The binder covers a stretch of β-sheet, with its flanking helices and loops, on a Gfo/Idh/MocA family protein from Aeromonas. The target sequence may be just one domain of that protein. All structures and binding effects here come from prediction, not laboratory measurement.

Target sequence: MQQRSSDQPLRWGIAGAGAIARRFCQDVNGHASDSRVVAIAARDQARAQDFADEQGLPHAHGSYQALAESPEVEAVYVAVIHPEHAALIELMLLAGKHVLVEKPAVTRVVDWDRLV

Starting binder, a 70-residue minibinder: DEYDILYYIALGKINGNRYKYVAEKKNGHFTIYKVDDDDDLVLVKENLSFKELIEEITKIFKAFLDKLKQ

Modelled complex:
Amino acid sequence: MQQRSSDQPLRWGIAGAGAIARRFCQDVNGHASDSRVVAIAARDQARAQDFADEQGLPHAHGSYQALAESPEVEAVYVAVIHPEHAALIELMLLAGKHVLVEKPAVTRVVDWDRLV
Amino acid sequence: DEYDILYYIALGKINGNRYKYVAEKKNGHFTIYKVDDDDDLVLVKENLSFKELIEEITKIFKAFLDKLKQ
Repeated sequence: MQQRSSDQPLRWGIAGAGAIARRFCQDVNGHASDSRVVAIAARDQARAQDFADEQGLPHAHGSYQALAESPEVEAVYVAVIHPEHAALIELMLLAGKHVLVEKPAVTRVVDWDRLV
Repeated sequence: DEYDILYYIALGKINGNRYKYVAEKKNGHFTIYKVDDDDDLVLVKENLSFKELIEEITKIFKAFLDKLKQ
């Protein structure tokens, strides 16, 4: 009997093409059936494309704005360590993306509320 | 002072005070909490691997995507 799982896998995009992003791709795409990484973004298209080729991702974006605008992406893993985390998180949230971030730019949990 | 990694989980287009979650890592395992309106942490699940944490976050995000598509 053919049965779609209750729903499509959650579609993740990643902001930042470094080692943290690579680990996330491997963990999600190798082991999770309810999520998949479909997109990568970096500030440089060539860097994003190299990452996508390496990890087998269908979409590569040369800007975080393009990731925020992508209809293929439902949630964003913020994998940059740059001090501009708060602006990136806000960009994704305003674009309607759910966000997962490790050690956000804000200093306390209560400060996170100002981003949403 | 042995604070582990914190993960912040925010929901797009949702008022920031309603469906926020935080996860912490301690001794190689994750615990995920819901943040209530007073910024107190309410336990959701503990002793998760990273894979299990992502599965929990995925369930949360998919539930809100279904609501947003009304």

Every mutation is in the binder. Each mutant is made from, and compared with, the best design so far, called the incumbent.

## Mutant 1: positions 8 and 61

Q: Would you keep Tyr8 to Glu with Phe61 to His, or drop them?

A: Drop them; predicted binding suffers badly. Tyr8, on the binder's first strand, pairs its backbone with target Val101 and lies against target Val109 and Trp112. Phe61, on the binder's helix, nestles among target Leu10, Trp12, Ala75 and His98. The mutant has no reliable docked position. Both mutations add polarity at largely hydrophobic contacts, so either could be responsible.

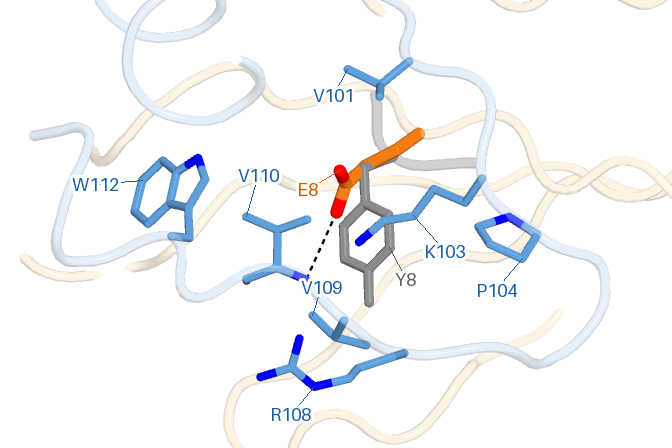
Tyr8 to Glu near target Val101, Val109 and Trp112, with the old side chain gray, the new one orange and target residues blue. Only one of the repeated predictions is pictured each time, with dashes for its possible hydrogen bonds; a bond that most other predictions lack is treated as absent in the text.

## Mutant 2: position 62

Q: Judge Lys62 to Tyr: does binding to the target drop?

A: Yes, it is predicted to drop. From the helix, Lys62 forms a salt bridge with target Asp34, hydrogen-bonds to the backbone of target Gln8 and rests on target Leu10. With tyrosine, the placement becomes uncertain. An uncharged ring cannot replace the salt bridge, which probably matters here.

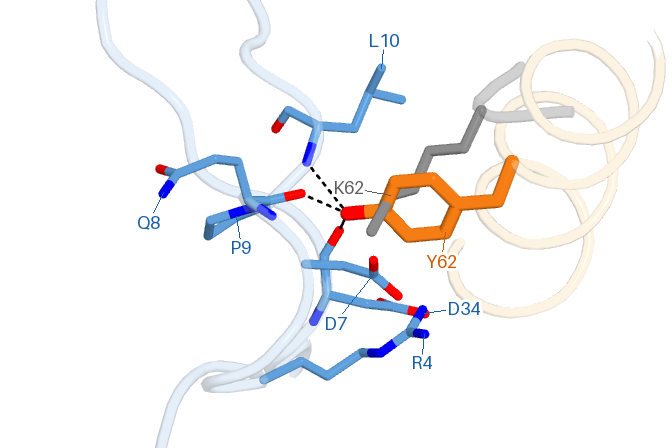
Lys62 to Tyr beside target Gln8, Leu10 and Asp34.

## Mutant 3: positions 8, 11, 50 and 61

Q: Characterise the combined effect of Tyr8 to Leu, Leu11 to Met, Phe50 to Leu and Phe61 to Ser.

A: Very unfavourable: modelled binding falls sharply. Besides the rings at 8 and 61, the binder gives up Phe50, which lies against target Phe24 and Asp27, and alters Leu11, which touches target His98. No convincing complex emerges. Losing so much aromatic surface is a plausible cause, though no single mutation can be blamed.

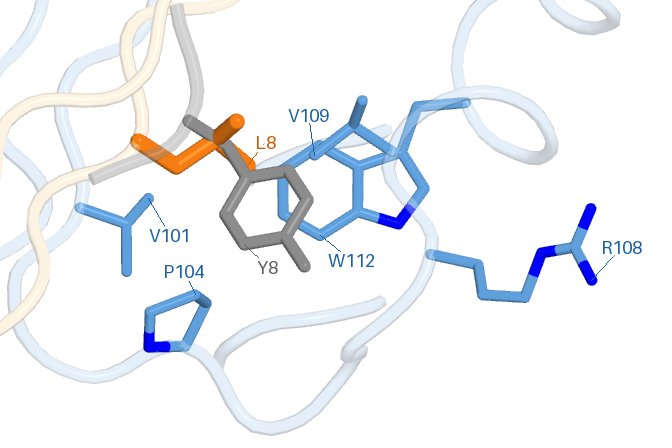
Tyr8 to Leu near target Val101, Val109 and Trp112.

## Mutant 4: positions 10 and 35

Q: Rate Ala10 to Asn with Val35 to Ala: helps, hurts, or neutral?

A: Hurts, and heavily, in the prediction. Binder Ala10 pairs its backbone with target Val99 and tucks against target Leu93, while binder Val35, on the third strand, has no consistent target contact. The mutant fails to dock convincingly. A larger, polar asparagine may fit poorly against the leucine, or trimming the valine may weaken the binder's own sheet.

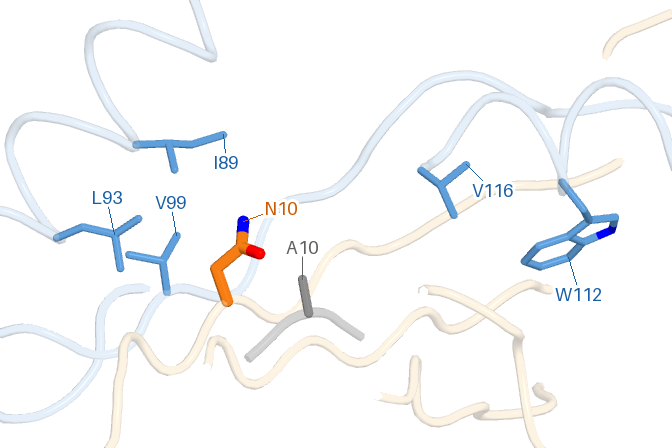
Ala10 to Asn among target Ile89, Leu93, Val99 and Trp112.

## Mutant 5: positions 9 and 54

Q: Briefly: Ile9 to Leu plus Ile54 to Thr, and binding?

A: They are expected to impair it greatly. Strand residue Ile9 only grazes target Val99 and Leu100, and helix residue Ile54 grazes target Phe24, Val28 and Leu100. Such light contacts hardly explain why the mutant has no dependable placement. Threonine's hydroxyl may be unwelcome in these greasy surroundings, but this pair cannot establish that.

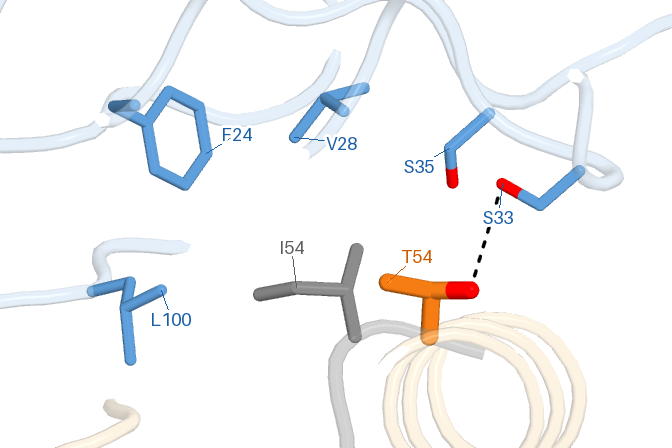
Ile54 to Thr near target Phe24, Val28 and Leu100.

## Mutant 6: positions 11 and 61

Q: Does Leu11 to Val with Phe61 to Glu improve binding, or is it a liability?

A: It's a severe liability for predicted binding. Valine shortens the side chain that meets target His98, and glutamate brings a charge to the pocket lined by target Leu10, Trp12 and Ala75. No trustworthy complex results. Burying a carboxylate is usually costly, which makes Glu61 the likelier culprit.

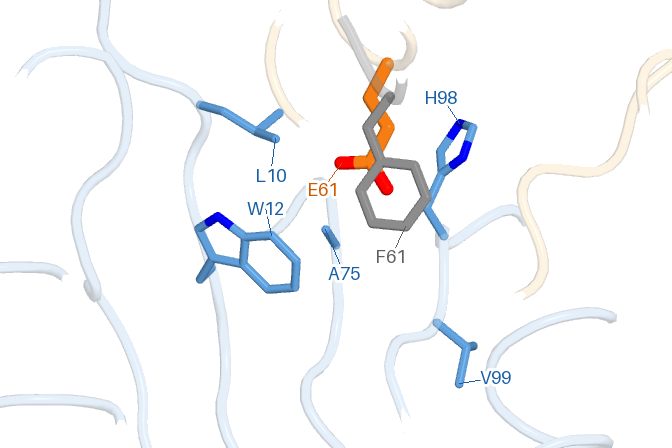
Phe61 to Glu among target Leu10, Trp12, Ala75 and His98.

## Mutant 7: position 57

Q: Would you keep Ile57 to Trp or drop it?

A: Drop it; computed binding suffers. Ile57 reaches from the helix to target Trp12 and Leu100, and with tryptophan the binder finds no clear position. Both side chains are hydrophobic, so the trouble is probably size or shape: the indole may not fit between helix and sheet.

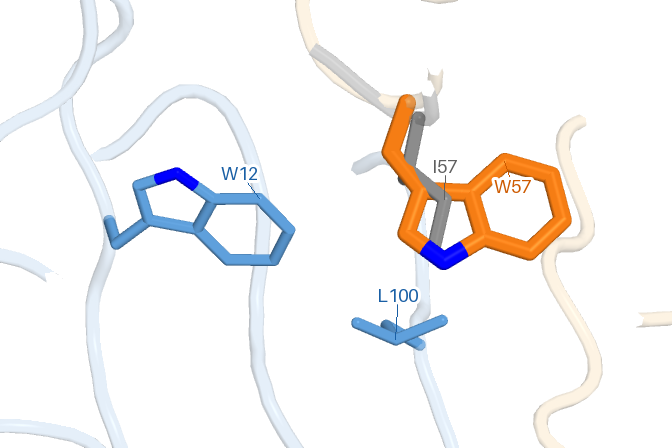
Ile57 to Trp beside target Trp12 and Leu100.

## Mutant 8: positions 4 and 51

Q: Judge Asp4 to Arg with Lys51 to Phe: does binding drop?

A: No, predicted binding climbs, and this mutant becomes the incumbent. In the binder's opening loop, Asp4 has no lasting contact, whereas arginine lies against target Val109. On the helix, phenylalanine keeps the lysine's contact with target His31 and adds Ala32. Binder Lys62 also reaches target Ser6, although binder Phe61 loses its backbone hydrogen bond to target His98. Added packing may explain the gain, but the credit belongs to the pair.

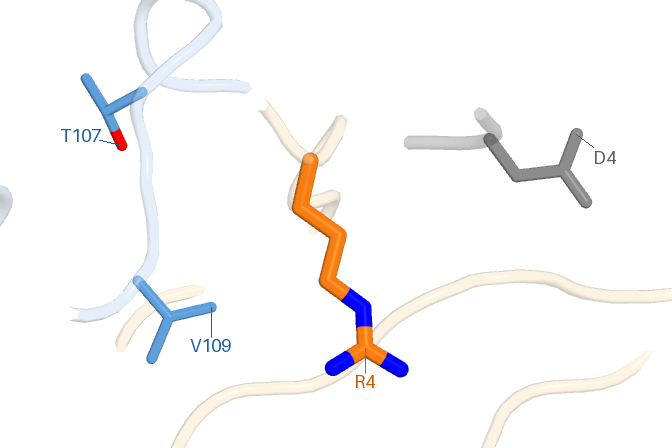
Asp4 to Arg near target Thr107 and Val109, with the old binder laid onto the new pose.

## Mutant 9: position 8

Q: Characterise the effect of Tyr8 to Glu alone.

A: Unfavourable: predicted binding suffers. In the new incumbent's model, Tyr8 lies against target Leu100 and Glu102. Glutamate instead pairs its backbone with target Val101 and makes a salt bridge to target Lys103. Binder Ile9 and Arg18 also gain contacts, with target Leu100 and Leu93 respectively. These additions apparently do not repay the loss of the broad ring.

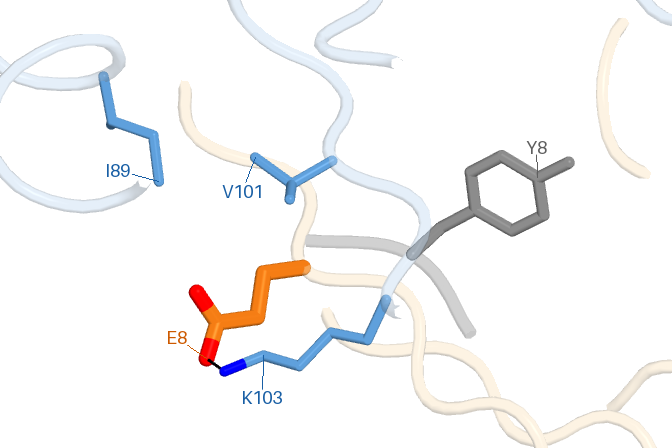
Tyr8 to Glu near target Ile89, Val101 and Lys103, with the old binder laid onto the new pose.

## Mutant 10: positions 3 and 20

Q: Rate Tyr3 to Phe with Lys20 to Glu: helps, hurts, or neutral?

A: Hurts, by a wide predicted margin. Binder Tyr3, in the opening loop, leans on target Arg108, and binder Lys20, on the second strand, leans on target Trp112. The mutant cannot be placed with confidence. Phenylalanine removes only a hydroxyl, so the charge reversal is the stronger suspect, particularly with target Asp113 nearby.

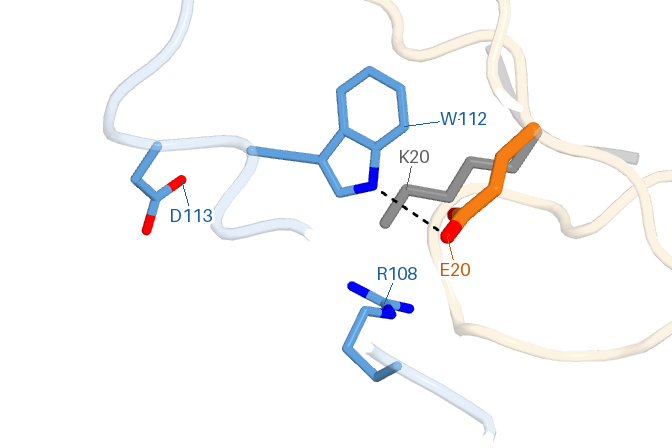
Lys20 to Glu near target Arg108, Trp112 and Asp113.

## Mutant 11: positions 8, 39, 41 and 66

Q: Briefly: Tyr8 to Glu, Asp39 to Leu, Leu41 to Phe and Asp66 to Glu, and binding?

A: Together they impair modelled binding. Glu8 again forms a salt bridge with target Lys103. On the binder's fourth strand, Leu39 removes a like-charge encounter with target Asp113, but Phe41 gives up the leucine's contact with target Val109. Helix residue Glu66 adds a hydrogen bond to the backbone of target Ser6. Binder Arg4 loses target Val109, and binder Lys62 loses target Ser6. The added mutations do not rescue Glu8.

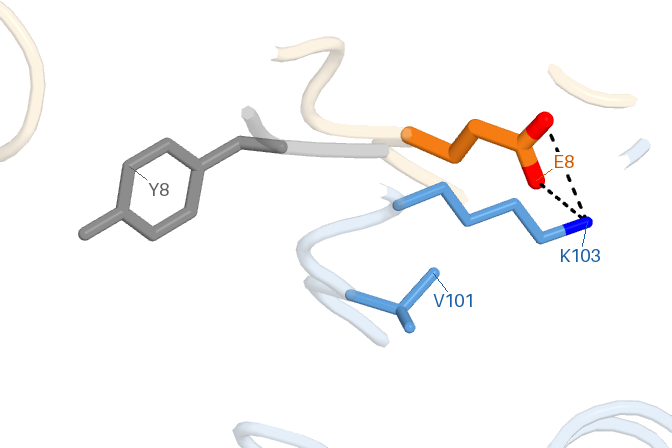
Tyr8 to Glu beside target Val101 and Lys103, with the old binder laid onto the new pose.

## Mutant 12: positions 62 and 64

Q: Does Lys62 to Gly with Phe64 to Leu improve binding, or is it a liability?

A: It's a major liability in the prediction. Glycine removes the salt bridge to target Asp34 and the hydrogen bonds to the backbone of target Ser6 and Gln8, and it may loosen the helix. Leucine replaces a ring that rests on target His98. No credible complex remains. This fits the earlier loss at position 62, though Leu64 may contribute.

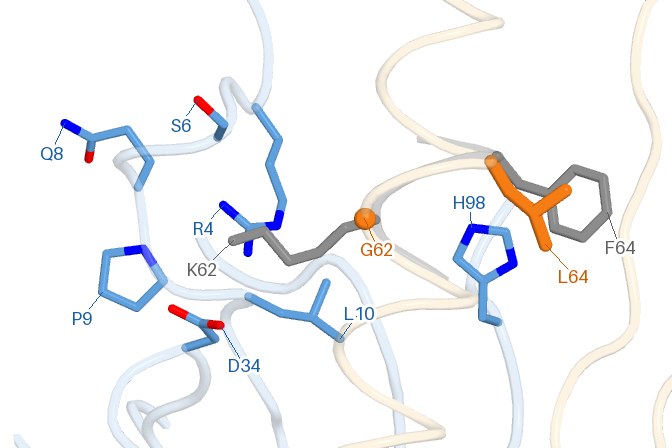
Lys62 to Gly and Phe64 to Leu near target Ser6, Gln8, Asp34 and His98.

## Mutant 13: positions 8 and 66

Q: Would you keep Tyr8 to Lys with Asp66 to Glu, or drop them?

A: Drop them; binding is expected to suffer. Lys8 pairs its backbone with target Val101 and touches target Trp112, but sits near the like charge of target Lys103. Glu66 only brushes target Ser6, which the aspartate lies against, and binder Arg4 loses target Val109. Mutants with either charge at position 8 fall short, suggesting that the ring matters more than charge pairing.

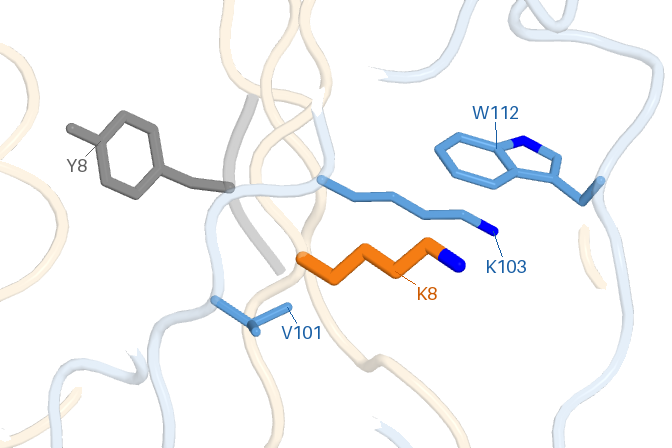
Tyr8 to Lys near target Val101, Lys103 and Trp112, with the old binder laid onto the new pose.

## Mutant 14: positions 2, 6, 12 and 54

Q: Judge Glu2 to Pro, Leu6 to Ala, Gly12 to Pro and Ile54 to Leu together: does binding drop?

A: No, computed binding climbs, and all four carry forward in the new incumbent. Position 2 stays clear of the target. Ala6 pairs its backbone with target Lys103, which Leu6 only skims in the previous incumbent. Just past the strand, Pro12 fits against target Leu93, Gly96, Lys97 and His98, where glycine makes scant contact. Leu54, like the isoleucine, touches the target only lightly.

The binder also shifts. Its Ala10 reaches target Trp112, its Phe51 reaches target Asp27, and its Phe61 regains the hydrogen bond to target His98. Some contacts go, including that of binder Arg4 with target Val109. Proline may both fill space and stiffen the loop, but no mutation here is tested alone.

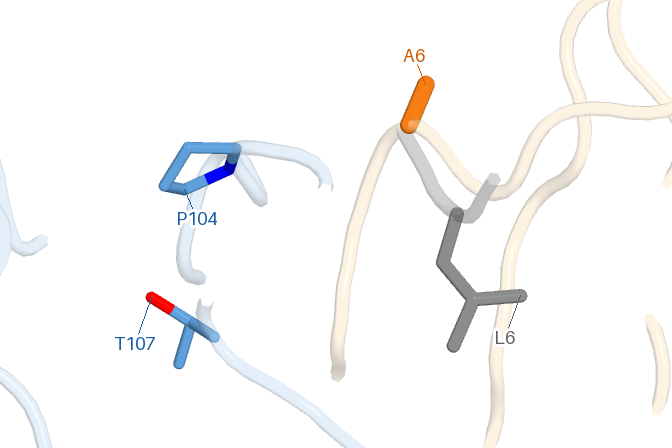
Leu6 to Ala near target Pro104 and Thr107.

## Mutant 15: positions 13 and 61

Q: Characterise the effect of Lys13 to Leu with Phe61 to Asn.

A: Strongly unfavourable: predicted binding falls steeply. Loop residue Lys13 scarcely reaches target Val116, whereas Phe61 fills the pocket at target Leu10, Trp12, Ala75 and His98. The mutant has no well-defined placement. A small, polar asparagine probably leaves that pocket underfilled.

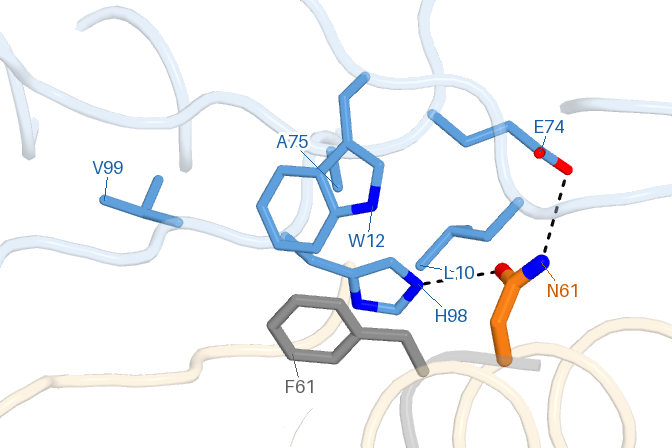
Phe61 to Asn among target Leu10, Trp12, Ala75 and His98.

## Mutant 16: positions 11, 50, 51 and 64

Q: Rate Leu11 to Arg, Phe50 to Trp, Phe51 to Leu and Phe64 to Ile: helps, hurts, or neutral?

A: The set hurts modelled binding severely. The helix looks well seated: Trp50 hydrogen-bonds to target Asp27 and meets target Phe24, Leu51 keeps target Asp27 and His31, and Ile64 settles against target His98. But Arg11 only brushes target His98, and binder Tyr8, Ala10 and Pro12 lose target Lys103, Leu93 and Gly96 respectively. Weaker packing along the strand may outweigh the helix's gains.

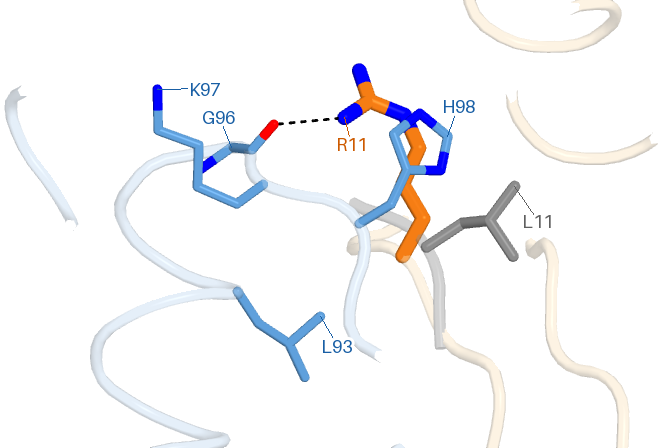
Leu11 to Arg near target Leu93, Gly96, Lys97 and His98.

## Mutant 17: position 11

Q: Briefly: Leu11 to Tyr and binding?

A: It is predicted to impair it greatly. Tyrosine rests on target His98 as leucine does, while binder Phe61 loses its backbone hydrogen bond to that histidine. Mutant 8 loses the same bond and still advances, so the contacts do not explain a fall this large. The site may need leucine's particular shape.

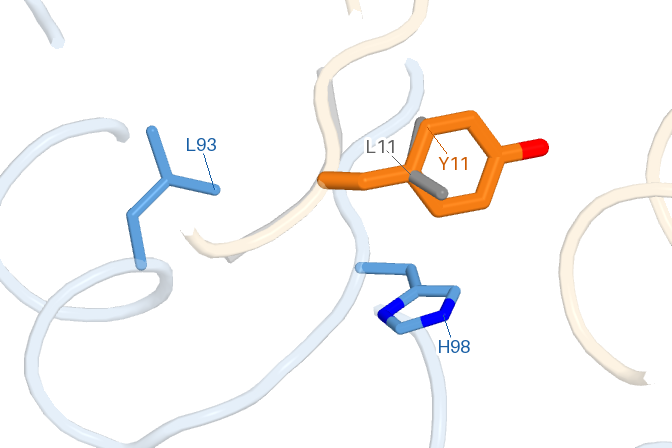
Leu11 to Tyr beside target Leu93 and His98.

## Mutant 18: position 9

Q: Does Ile9 to Leu improve binding, or is it a liability?

A: It improves predicted binding, and this mutant takes over as incumbent. Both side chains lie against target Leu100, so the visible changes are elsewhere: binder Tyr8 trades target Lys103 for Pro104, and binder Leu54 settles onto target Val28. Moving the side chain's branch point may let strand and helix seat better. This points to Thr54 as the problem in mutant 5, although the background differs.

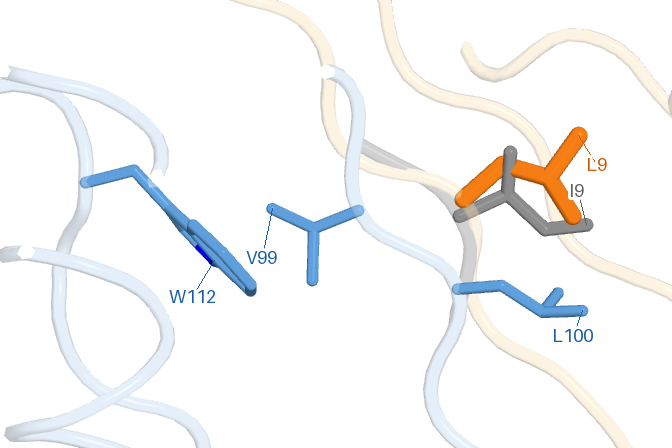
Ile9 to Leu near target Val99, Leu100 and Trp112.

## Mutant 19: position 54

Q: Would you keep Leu54 to Pro or drop it?

A: Drop it; computed binding suffers badly. Leu54 rests on target Val28, and with proline no reliable complex forms. Proline lacks the backbone NH that a helix needs, so it probably distorts the helix as well as shortening the side chain.

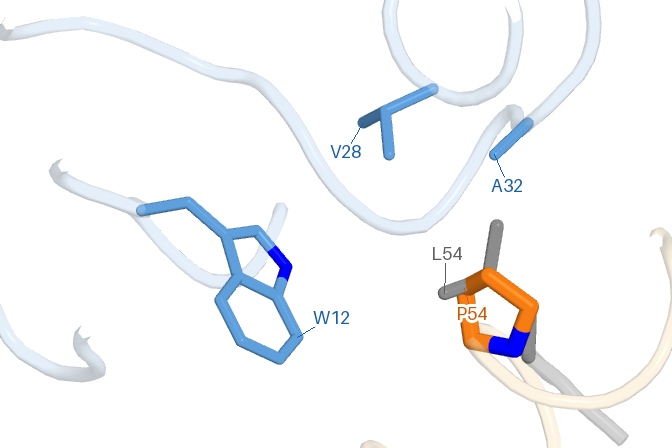
Leu54 to Pro near target Trp12, Val28 and Ala32, with the mutant laid onto the earlier design's pose.

## What the target wants

Mutant 18 is the best design overall, with a confidently modelled interface and predicted binding far better than the start's. It carries Glu2 to Pro, Asp4 to Arg, Leu6 to Ala, Ile9 to Leu, Gly12 to Pro, Lys51 to Phe and Ile54 to Leu.

Final binder: DPYRIAYYLALPKINGNRYKYVAEKKNGHFTIYKVDDDDDLVLVKENLSFFELLEEITKIFKAFLDKLKQ

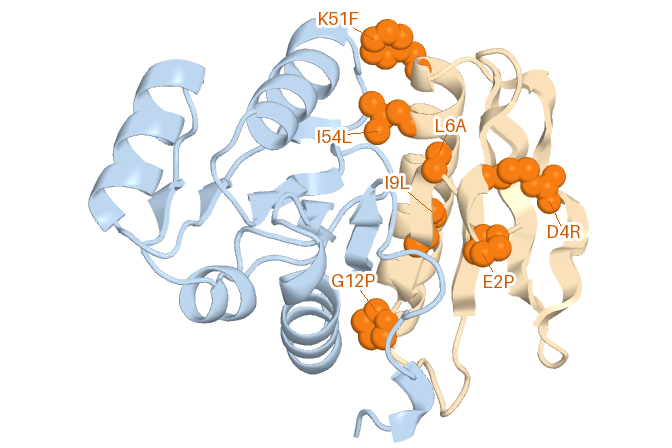
The final complex, with the target pale blue, the binder pale orange and side chains that differ from the start as orange spheres.

The predictions favour a binder strand that extends the target's sheet, with positions 6, 8 and 10 pairing to target Lys103, Val101 and Val99. They favour tyrosine at 8 against target Val109 and Trp112, leucine at 9 against target Leu100, and leucine at 11 against target His98. Small Ala10 and rigid Pro12 appear to suit target Leu93, though neither is tested alone. Binder Arg18 adds a salt bridge to target Asp113.

On the helix, the favoured design has rings at 50 and 51 near target Asp27, and aliphatic side chains at 54 and 57 against target Val28 and Trp12 respectively. Binder Thr58 hydrogen-bonds to target Ser35, Phe61 fills the pocket beside target Leu10 and Trp12, and Lys62 pairs with target Asp34.

The predictions disfavour charge at 8, bulky rings at 11 or 57, proline at 54 and loss of the lysine at 62. Polar replacements at 10, 54 and 61 also look worth avoiding, although that evidence comes only from combined mutations.